# Substitutions in a nanobody against a bacterial type 1 glutamine amidotransferase

The target was a bacterial type 1 glutamine amidotransferase, or possibly one domain of it. The site spanned helices and loops, with aromatic side chains set among charged ones.

Target sequence: MFVDDIYEDLELWYPKYRLQEAGYSVTLAGPKAGAKYTGKHGYPAVADAAIAEMRGEAFAGVVIAGGFSPDKLRRDDKVKQLVRHFADAGKLVAAICHGGWIPISAGVYRGVKVTGSPGIKDDLINAGAHFTDAEVVVDRHFVSSRKPDDLPAFMRAVLQVLEA

Starting nanobody (VHH): DVQLVESGGGLVQAGGSLRLSCAASGFTIDHGVMYWGRQAPGKGREWVSGILLDDGTTAYASSVKGRFTISRDNAKNTLYLQMNNLKPEDTALYYCARYITIGSGIIDYWGQGTQVTVSS

Folding the sequences together gives this model.
Amino acid sequence: MFVDDIYEDLELWYPKYRLQEAGYSVTLAGPKAGAKYTGKHGYPAVADAAIAEMRGEAFAGVVIAGGFSPDKLRRDDKVKQLVRHFADAGKLVAAICHGGWIPISAGVYRGVKVTGSPGIKDDLINAGAHFTDAEVVVDRHFVSSRKPDDLPAFMRAVLQVLEA
Amino acid sequence: DVQLVESGGGLVQAGGSLRLSCAASGFTIDHGVMYWGRQAPGKGREWVSGILLDDGTTAYASSVKGRFTISRDNAKNTLYLQMNNLKPEDTALYYCARYITIGSGIIDYWGQGTQVTVSS
Repeated sequence: MFVDDIYEDLELWYPKYRLQEAGYSVTLAGPKAGAKYTGKHGYPAVADAAIAEMRGEAFAGVVIAGGFSPDKLRRDDKVKQLVRHFADAGKLVAAICHGGWIPISAGVYRGVKVTGSPGIKDDLINAGAHFTDAEVVVDRHFVSSRKPDDLPAFMRAVLQVLEA
Repeated sequence: DVQLVESGGGLVQAGGSLRLSCAASGFTIDHGVMYWGRQAPGKGREWVSGILLDDGTTAYASSVKGRFTISRDNAKNTLYLQMNNLKPEDTALYYCARYITIGSGIIDYWGQGTQVTVSS
């Protein structure tokens, strides 16, 4: 998972713990390894690793939380490269709320069925995605949802994609 | 045409307050992201504060956190920056900006700016 300041607290921590409960390893990758990043509701997260040092080959995919952090991270060339790697390899690309900004900037949403925060709907459409207002949208290895209340359905779909 | 017009700048003594306005036209400030930036003389542009217009999430640079407040009034299609406890180092040209996504790219729109000068 990617982490930076003003991330949506539930959209980072719920998926992280749900994946760990299911037996998956989760790496929080931020701008600096070991740095503390504060959620938009104040909960701290410490990056396990630096984004610059991540290798996509070692991971089964990515889960992207919303908040303000995706606006910052979508500009990072390594973030975009990692997401392109996961999309091209048929690995999980999961985004919730504003998290969809990152796959947009990576250029991987063309022709893909998605949902997301209403605040990024026009961005999704302009990127060539097919937007639907739904609790969760699954298109092959792409999973998307809108808001924290969607997290149970979102993570059910994420785990189904990971187990396929 | 997308247009952003800043106002509310001026000369203020250290410790004072100003409220900047950014009047938007050509689009509605009800979704996406807008931000305030500043450029001090002889320096590059500095990001100051941003807002997610759909849910009101705000973010601030560490140099202004606790002193500046970003807000908006959707009925007036206007973005605001309330600046309290101003310091001489806050002296800069302040501008508002909006991002638009085109394909995978981002196009930035920004205004001409409004000058804020803080005297010691």

All structures and binding effects described here were computed, and none was measured. Numbering is sequential along each chain and follows no antibody scheme. Each round applied script-chosen substitutions to the baseline, meaning the best nanobody up to that point.

## Round 1: Y99I

Y99 in CDR3 rested against target D71. The Y99I variant's predicted engagement with the target intensified, and it became the baseline.

Isoleucine only grazed target D71, R74 and R75, and hydrogen bonds from binder H31 to target D122 and binder G103 to target N126 disappeared. The contacts did not explain the gain.

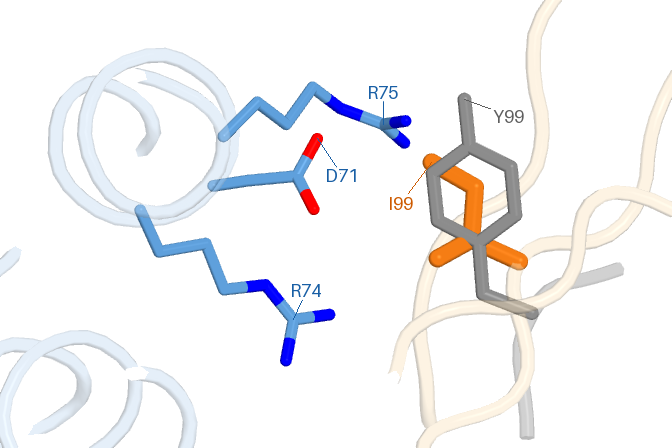
Y99I beside target D71, R74 and R75, with the old side chain gray, the new one orange and target residues blue. In every panel, a dashed line is a polar contact in that particular model; only those that persist from model to model count as bonds in the text.

## Round 2: H31S, I106L and D108V

H31 in CDR1 brushed target G119 and D122. In CDR3, I106 lay against target R74 and R75, and D108 formed a salt bridge with that R75. With these substitutions, predicted binding improved, and all three were kept.

S31 settled against target G119, L106 retained the arginine contacts, and V108 gave up the bridge. Binder G32 gained a backbone-to-backbone hydrogen bond with target G119, while binder Y35 bonded to target D71 and R75. The smaller serine may have let CDR1 approach more closely, but its contribution was not isolated.

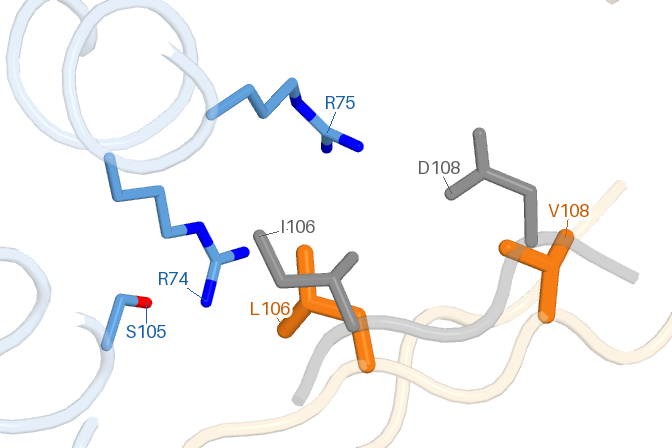
I106L and D108V near target R74, R75 and S105.

## Round 3: Y35W

Y35 in CDR1 touched and hydrogen-bonded to target D71 and R75. The computed effect of Y35W on binding, judged against the baseline, was about neutral, so tyrosine stayed.

Tryptophan bonded to target D71 and still leaned on R75, though binder T57 lost contact with target F68. Either aromatic hydrogen-bond donor apparently served.

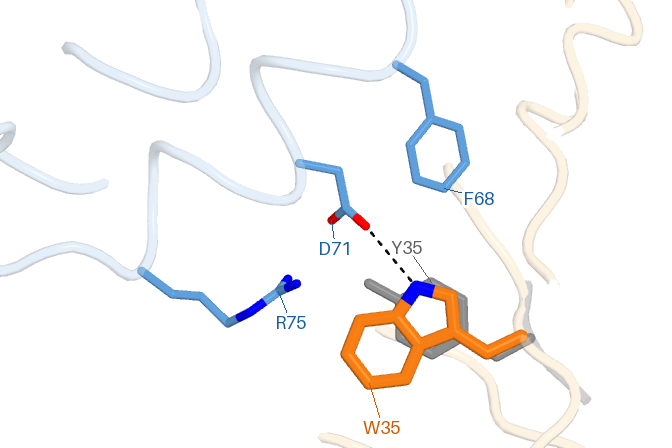
Y35W with target F68, D71 and R75.

## Round 4: T101Y

T101 in CDR3 sat against target D123, its backbone bonded to target N126. The T101Y variant's modelled engagement strengthened, and it was carried forward.

Y101 contacted target I104, D123, N126 and A127, hydrogen-bonded to the backbone of I104, and used its own backbone to bond with D123 and N126. Binder G103 switched its bond from target N126 to R110, and binder S104 left target S105. The larger ring probably covered surface that threonine could not reach.

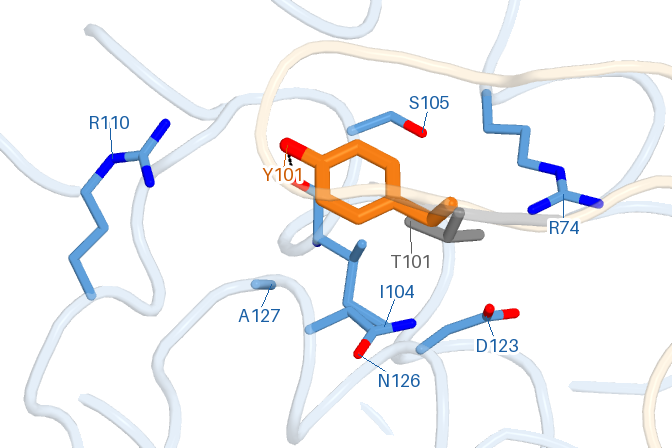
T101Y among target I104, D123, N126 and A127.

## Round 5: S31A, Y35P and I99D

In CDR1, S31 touched target G119, and Y35 bonded to target D71 and R75. I99 in CDR3 skimmed target R74 and R75. With this combination, predicted binding suffered badly, and the baseline stood.

A31 kept its contact, but P35 had no stable partner and binder L106 lost target R75. D99 bridged to target R75 while sitting near the like-charged D71. Repulsion, lost hydrogen bonds and proline's backbone constraints could each have contributed.

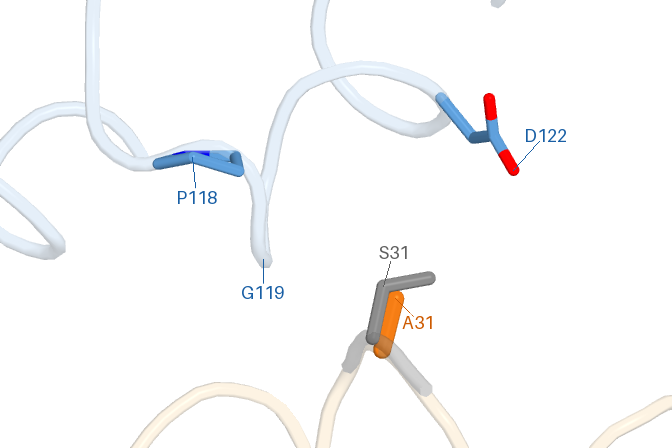
S31A beside target P118, G119 and D122.

## Round 6: S31N, L52S and Y101F

S31 touched target G119, L52 in CDR2 nestled among target G67, F68, H98 and W101, and Y101 bonded to the target I104 backbone. The predicted effect on binding was a large reduction, and the set was dropped.

The variant could not be placed reliably on the target. Losing leucine's nonpolar bulk or tyrosine's hydroxyl were plausible causes, though S31N could not be excluded.

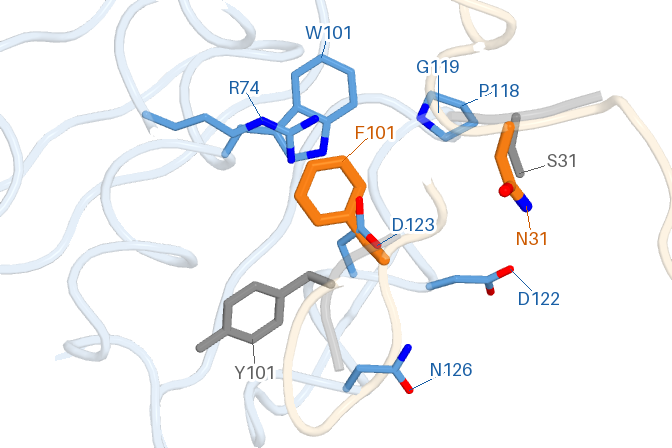
Y101F and S31N, laid onto the baseline's pose, near target G119, D122, D123 and N126.

## Round 7: I102T

I102 in CDR3 made only glancing contact with target N126. The I102T variant's predicted engagement remained about steady, leaving the baseline unchanged.

Threonine's contact was equally marginal, suggesting that this side chain contributed little.

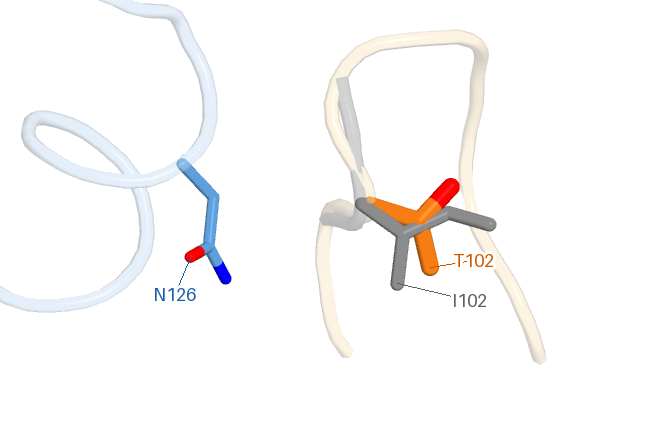
I102T next to target N126.

## Round 8: D55R

D55 in CDR2 formed a salt bridge with target K40. With D55R, computed binding suffered severely, so aspartate stayed.

No dependable bound arrangement emerged. The charge reversal presumably replaced attraction to the lysine with repulsion, besides adding bulk.

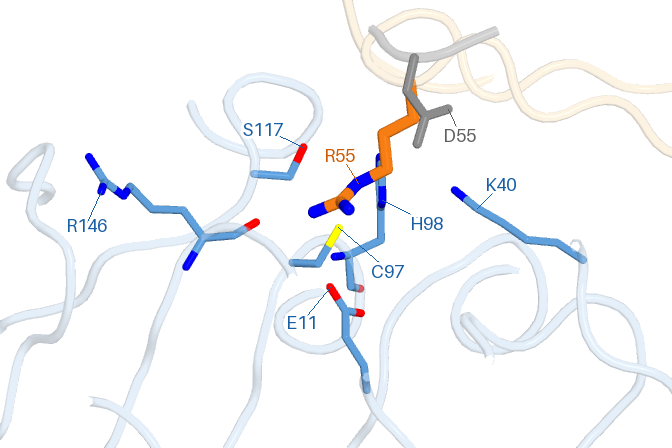
D55R, laid onto the baseline's pose, with target E11, K40, H98 and R146.

## Round 9: G32I, I99E and G103S

G32 in CDR1 shared a backbone hydrogen bond with target G119. In CDR3, I99 grazed target R74 and R75, and the G103 backbone bonded to target R110. The modelled effect on binding was a steep reduction, and none was kept.

I32 lost the bond, binder S31 left target G119, and binder L106 left target R74 and R75. E99 bridged to those arginines but lay near target D71, while S103 only brushed target N126. The new salt bridges apparently could not offset the disruption.

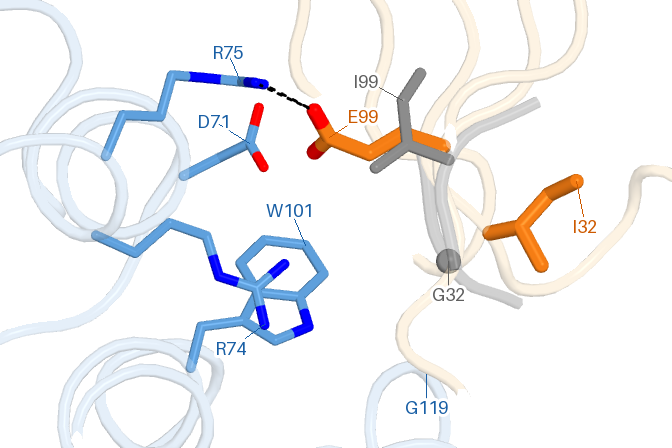
I99E and G32I with target D71, R74, R75, W101 and G119.

## Round 10: L52I, T57I and Y101T

In CDR2, L52 lay against the target's aromatic cluster, while T57 touched target F68 and hydrogen-bonded to K40. Y101 covered the patch around target I104. This variant's predicted engagement faded sharply, and it was discarded.

Its placement was too uncertain to read contacts from. The substitutions altered branching at 52, removed a hydroxyl at 57 and undid round 4, any of which might have mattered.

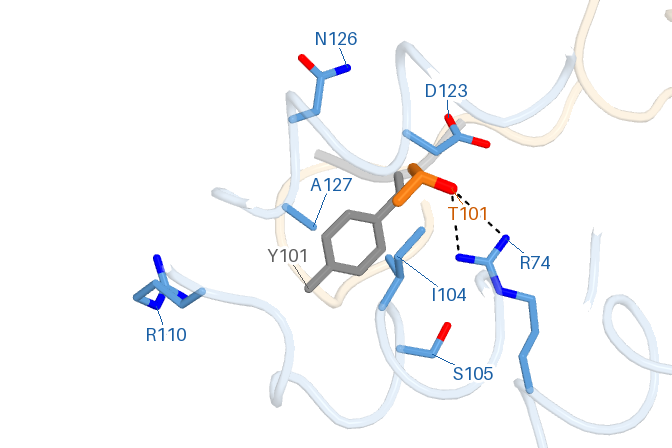
Y101T among target I104, D123, N126 and A127.

## Round 11: I99D

I99 in CDR3 lightly touched target R74 and R75. With I99D alone, predicted binding suffered, and isoleucine stayed.

Aspartate bridged to target R75 but sat close to D71, and binder Y35 lost its hydrogen bonds to both. An acid here probably upset this network of charges, consistent with rounds 5 and 9. The loss was smaller than in round 5, suggesting that S31A, Y35P or both had added harm there.

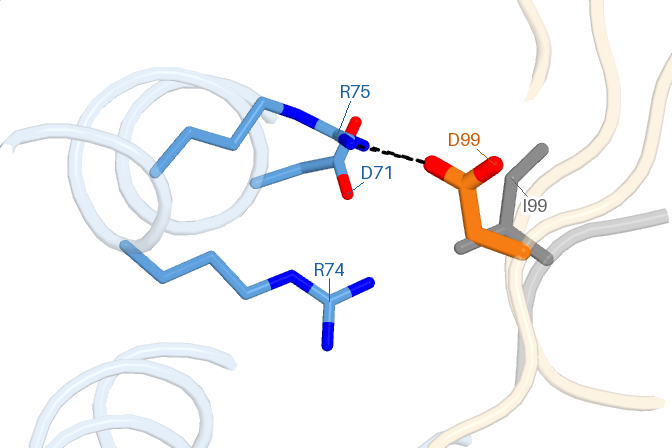
I99D beside target D71, R74 and R75.

## Round 12: D54S

D54 in CDR2 hydrogen-bonded to target H98, S117 and the G119 backbone. The computed effect of D54S on binding was a large reduction, so it was not adopted.

The complex could not be modelled with confidence. Serine was probably unable to replace a longer, charged group that accepted bonds from several directions.

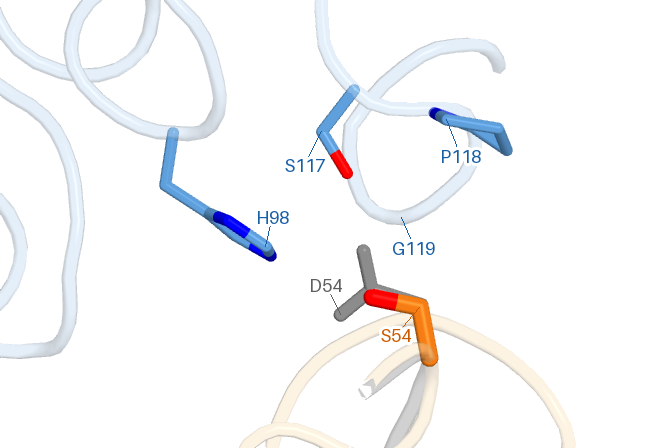
D54S with target H98, S117, P118 and G119.

## Round 13: G32Y

G32 in CDR1 met target G119 backbone to backbone. The G32Y variant's predicted engagement weakened greatly, and glycine remained.

No trustworthy pose resulted. Together with G32I in round 9, this suggested that the close approach left no room for bulk, or depended on glycine's flexibility.

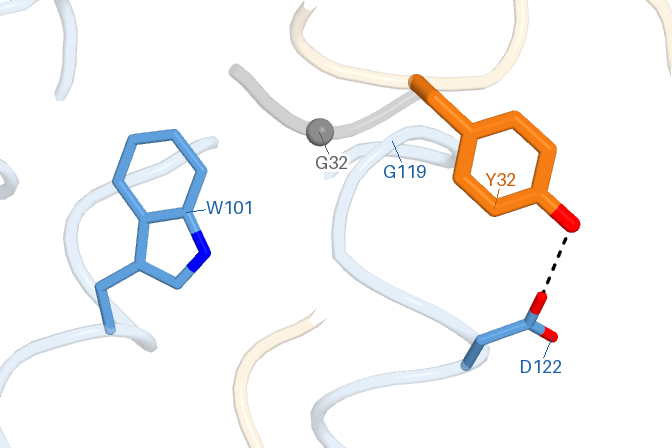
G32Y near target W101, G119 and D122.

## Round 14: V33K, T58N and G103P

V33 in CDR1 rested on target F68 and W101, T58 in CDR2 skimmed target I6 and F68, and the G103 backbone bonded to target R110. With these changes, modelled binding suffered heavily, and the baseline held.

The new contacts could not be determined. Placing a charge against the aromatic cluster was a plausible cause, as was constraining CDR3 with proline, but no substitution was tested alone.

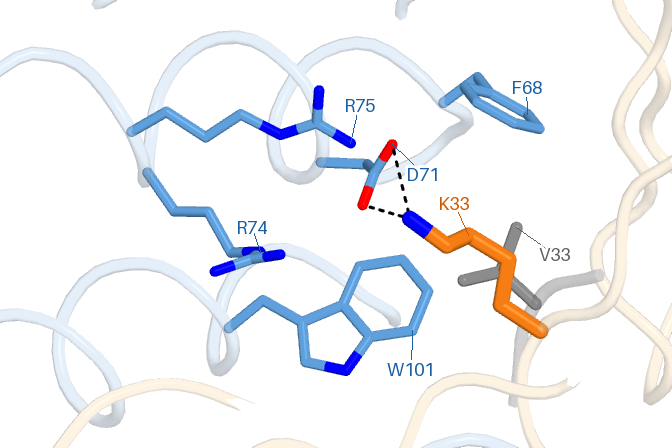
V33K among target F68, D71, R74, R75 and W101.

## Round 15: I102T, G105R and V108D

In CDR3, I102 grazed target N126, while G105 and V108 had no lasting target contact. The predicted effect on binding, judged against the baseline, was an improvement, and all three were kept.

D108 restored the salt bridge to target R75, T102 remained marginal, and R105 found no steady partner. Binder Y35 settled against target D71 but lost its bond to R75, and binder G103 lost its bond to target R110. I102T alone had been neutral, which made the bridge a tempting explanation. However, round 2 had improved while removing it, and G105R was never isolated.

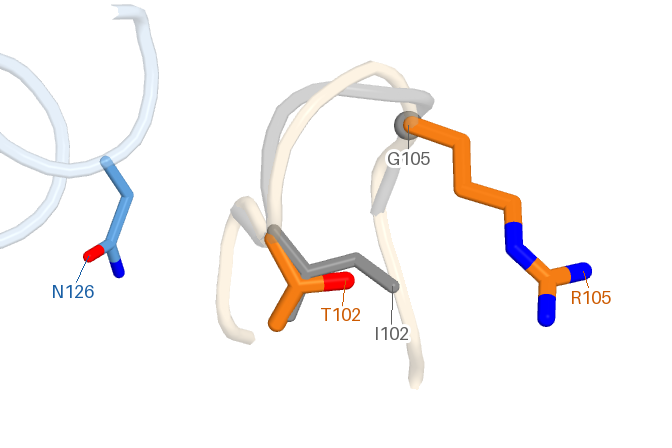
I102T and G105R with target N126.

## The resulting design and what the target favors

The round 15 design was the best overall. Its predicted binding was far better than the starting nanobody's, with moderate confidence in the modelled interface. It carried H31S, Y99I, T101Y, I102T, G105R and I106L.

Final sequence: DVQLVESGGGLVQAGGSLRLSCAASGFTIDSGVMYWGRQAPGKGREWVSGILLDDGTTAYASSVKGRFTISRDNAKNTLYLQMNNLKPEDTALYYCARIIYTGSRLIDYWGQGTQVTVSS

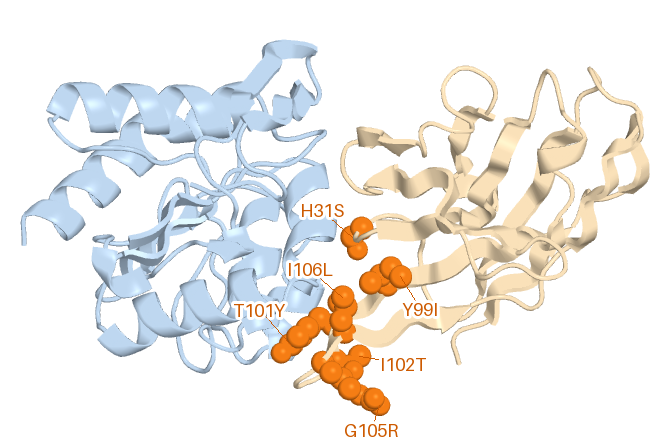
The whole complex, with the target pale blue, the binder pale orange and side chains that differ from the start as orange spheres.

The predictions favor a nonpolar center, with binder V33 and L52 against target F68 and W101. Beside it, they favor aspartate at 54 for target H98, S117 and G119, and at 55 for target K40, which binder T57 also hydrogen-bonds. In CDR1, they favor glycine at 32 and an aromatic donor at 35 facing target D71. In CDR3, they favor isoleucine at 99 and tyrosine at 101 reaching target I104. Serine at 31, leucine at 106 and aspartate at 108 also fit, though they were only tested in groups.

The predictions argue against bulk at 32, serine at 54, arginine at 55 and an acid at 99, where a salt bridge to the target's arginines comes with a like charge next to target D71.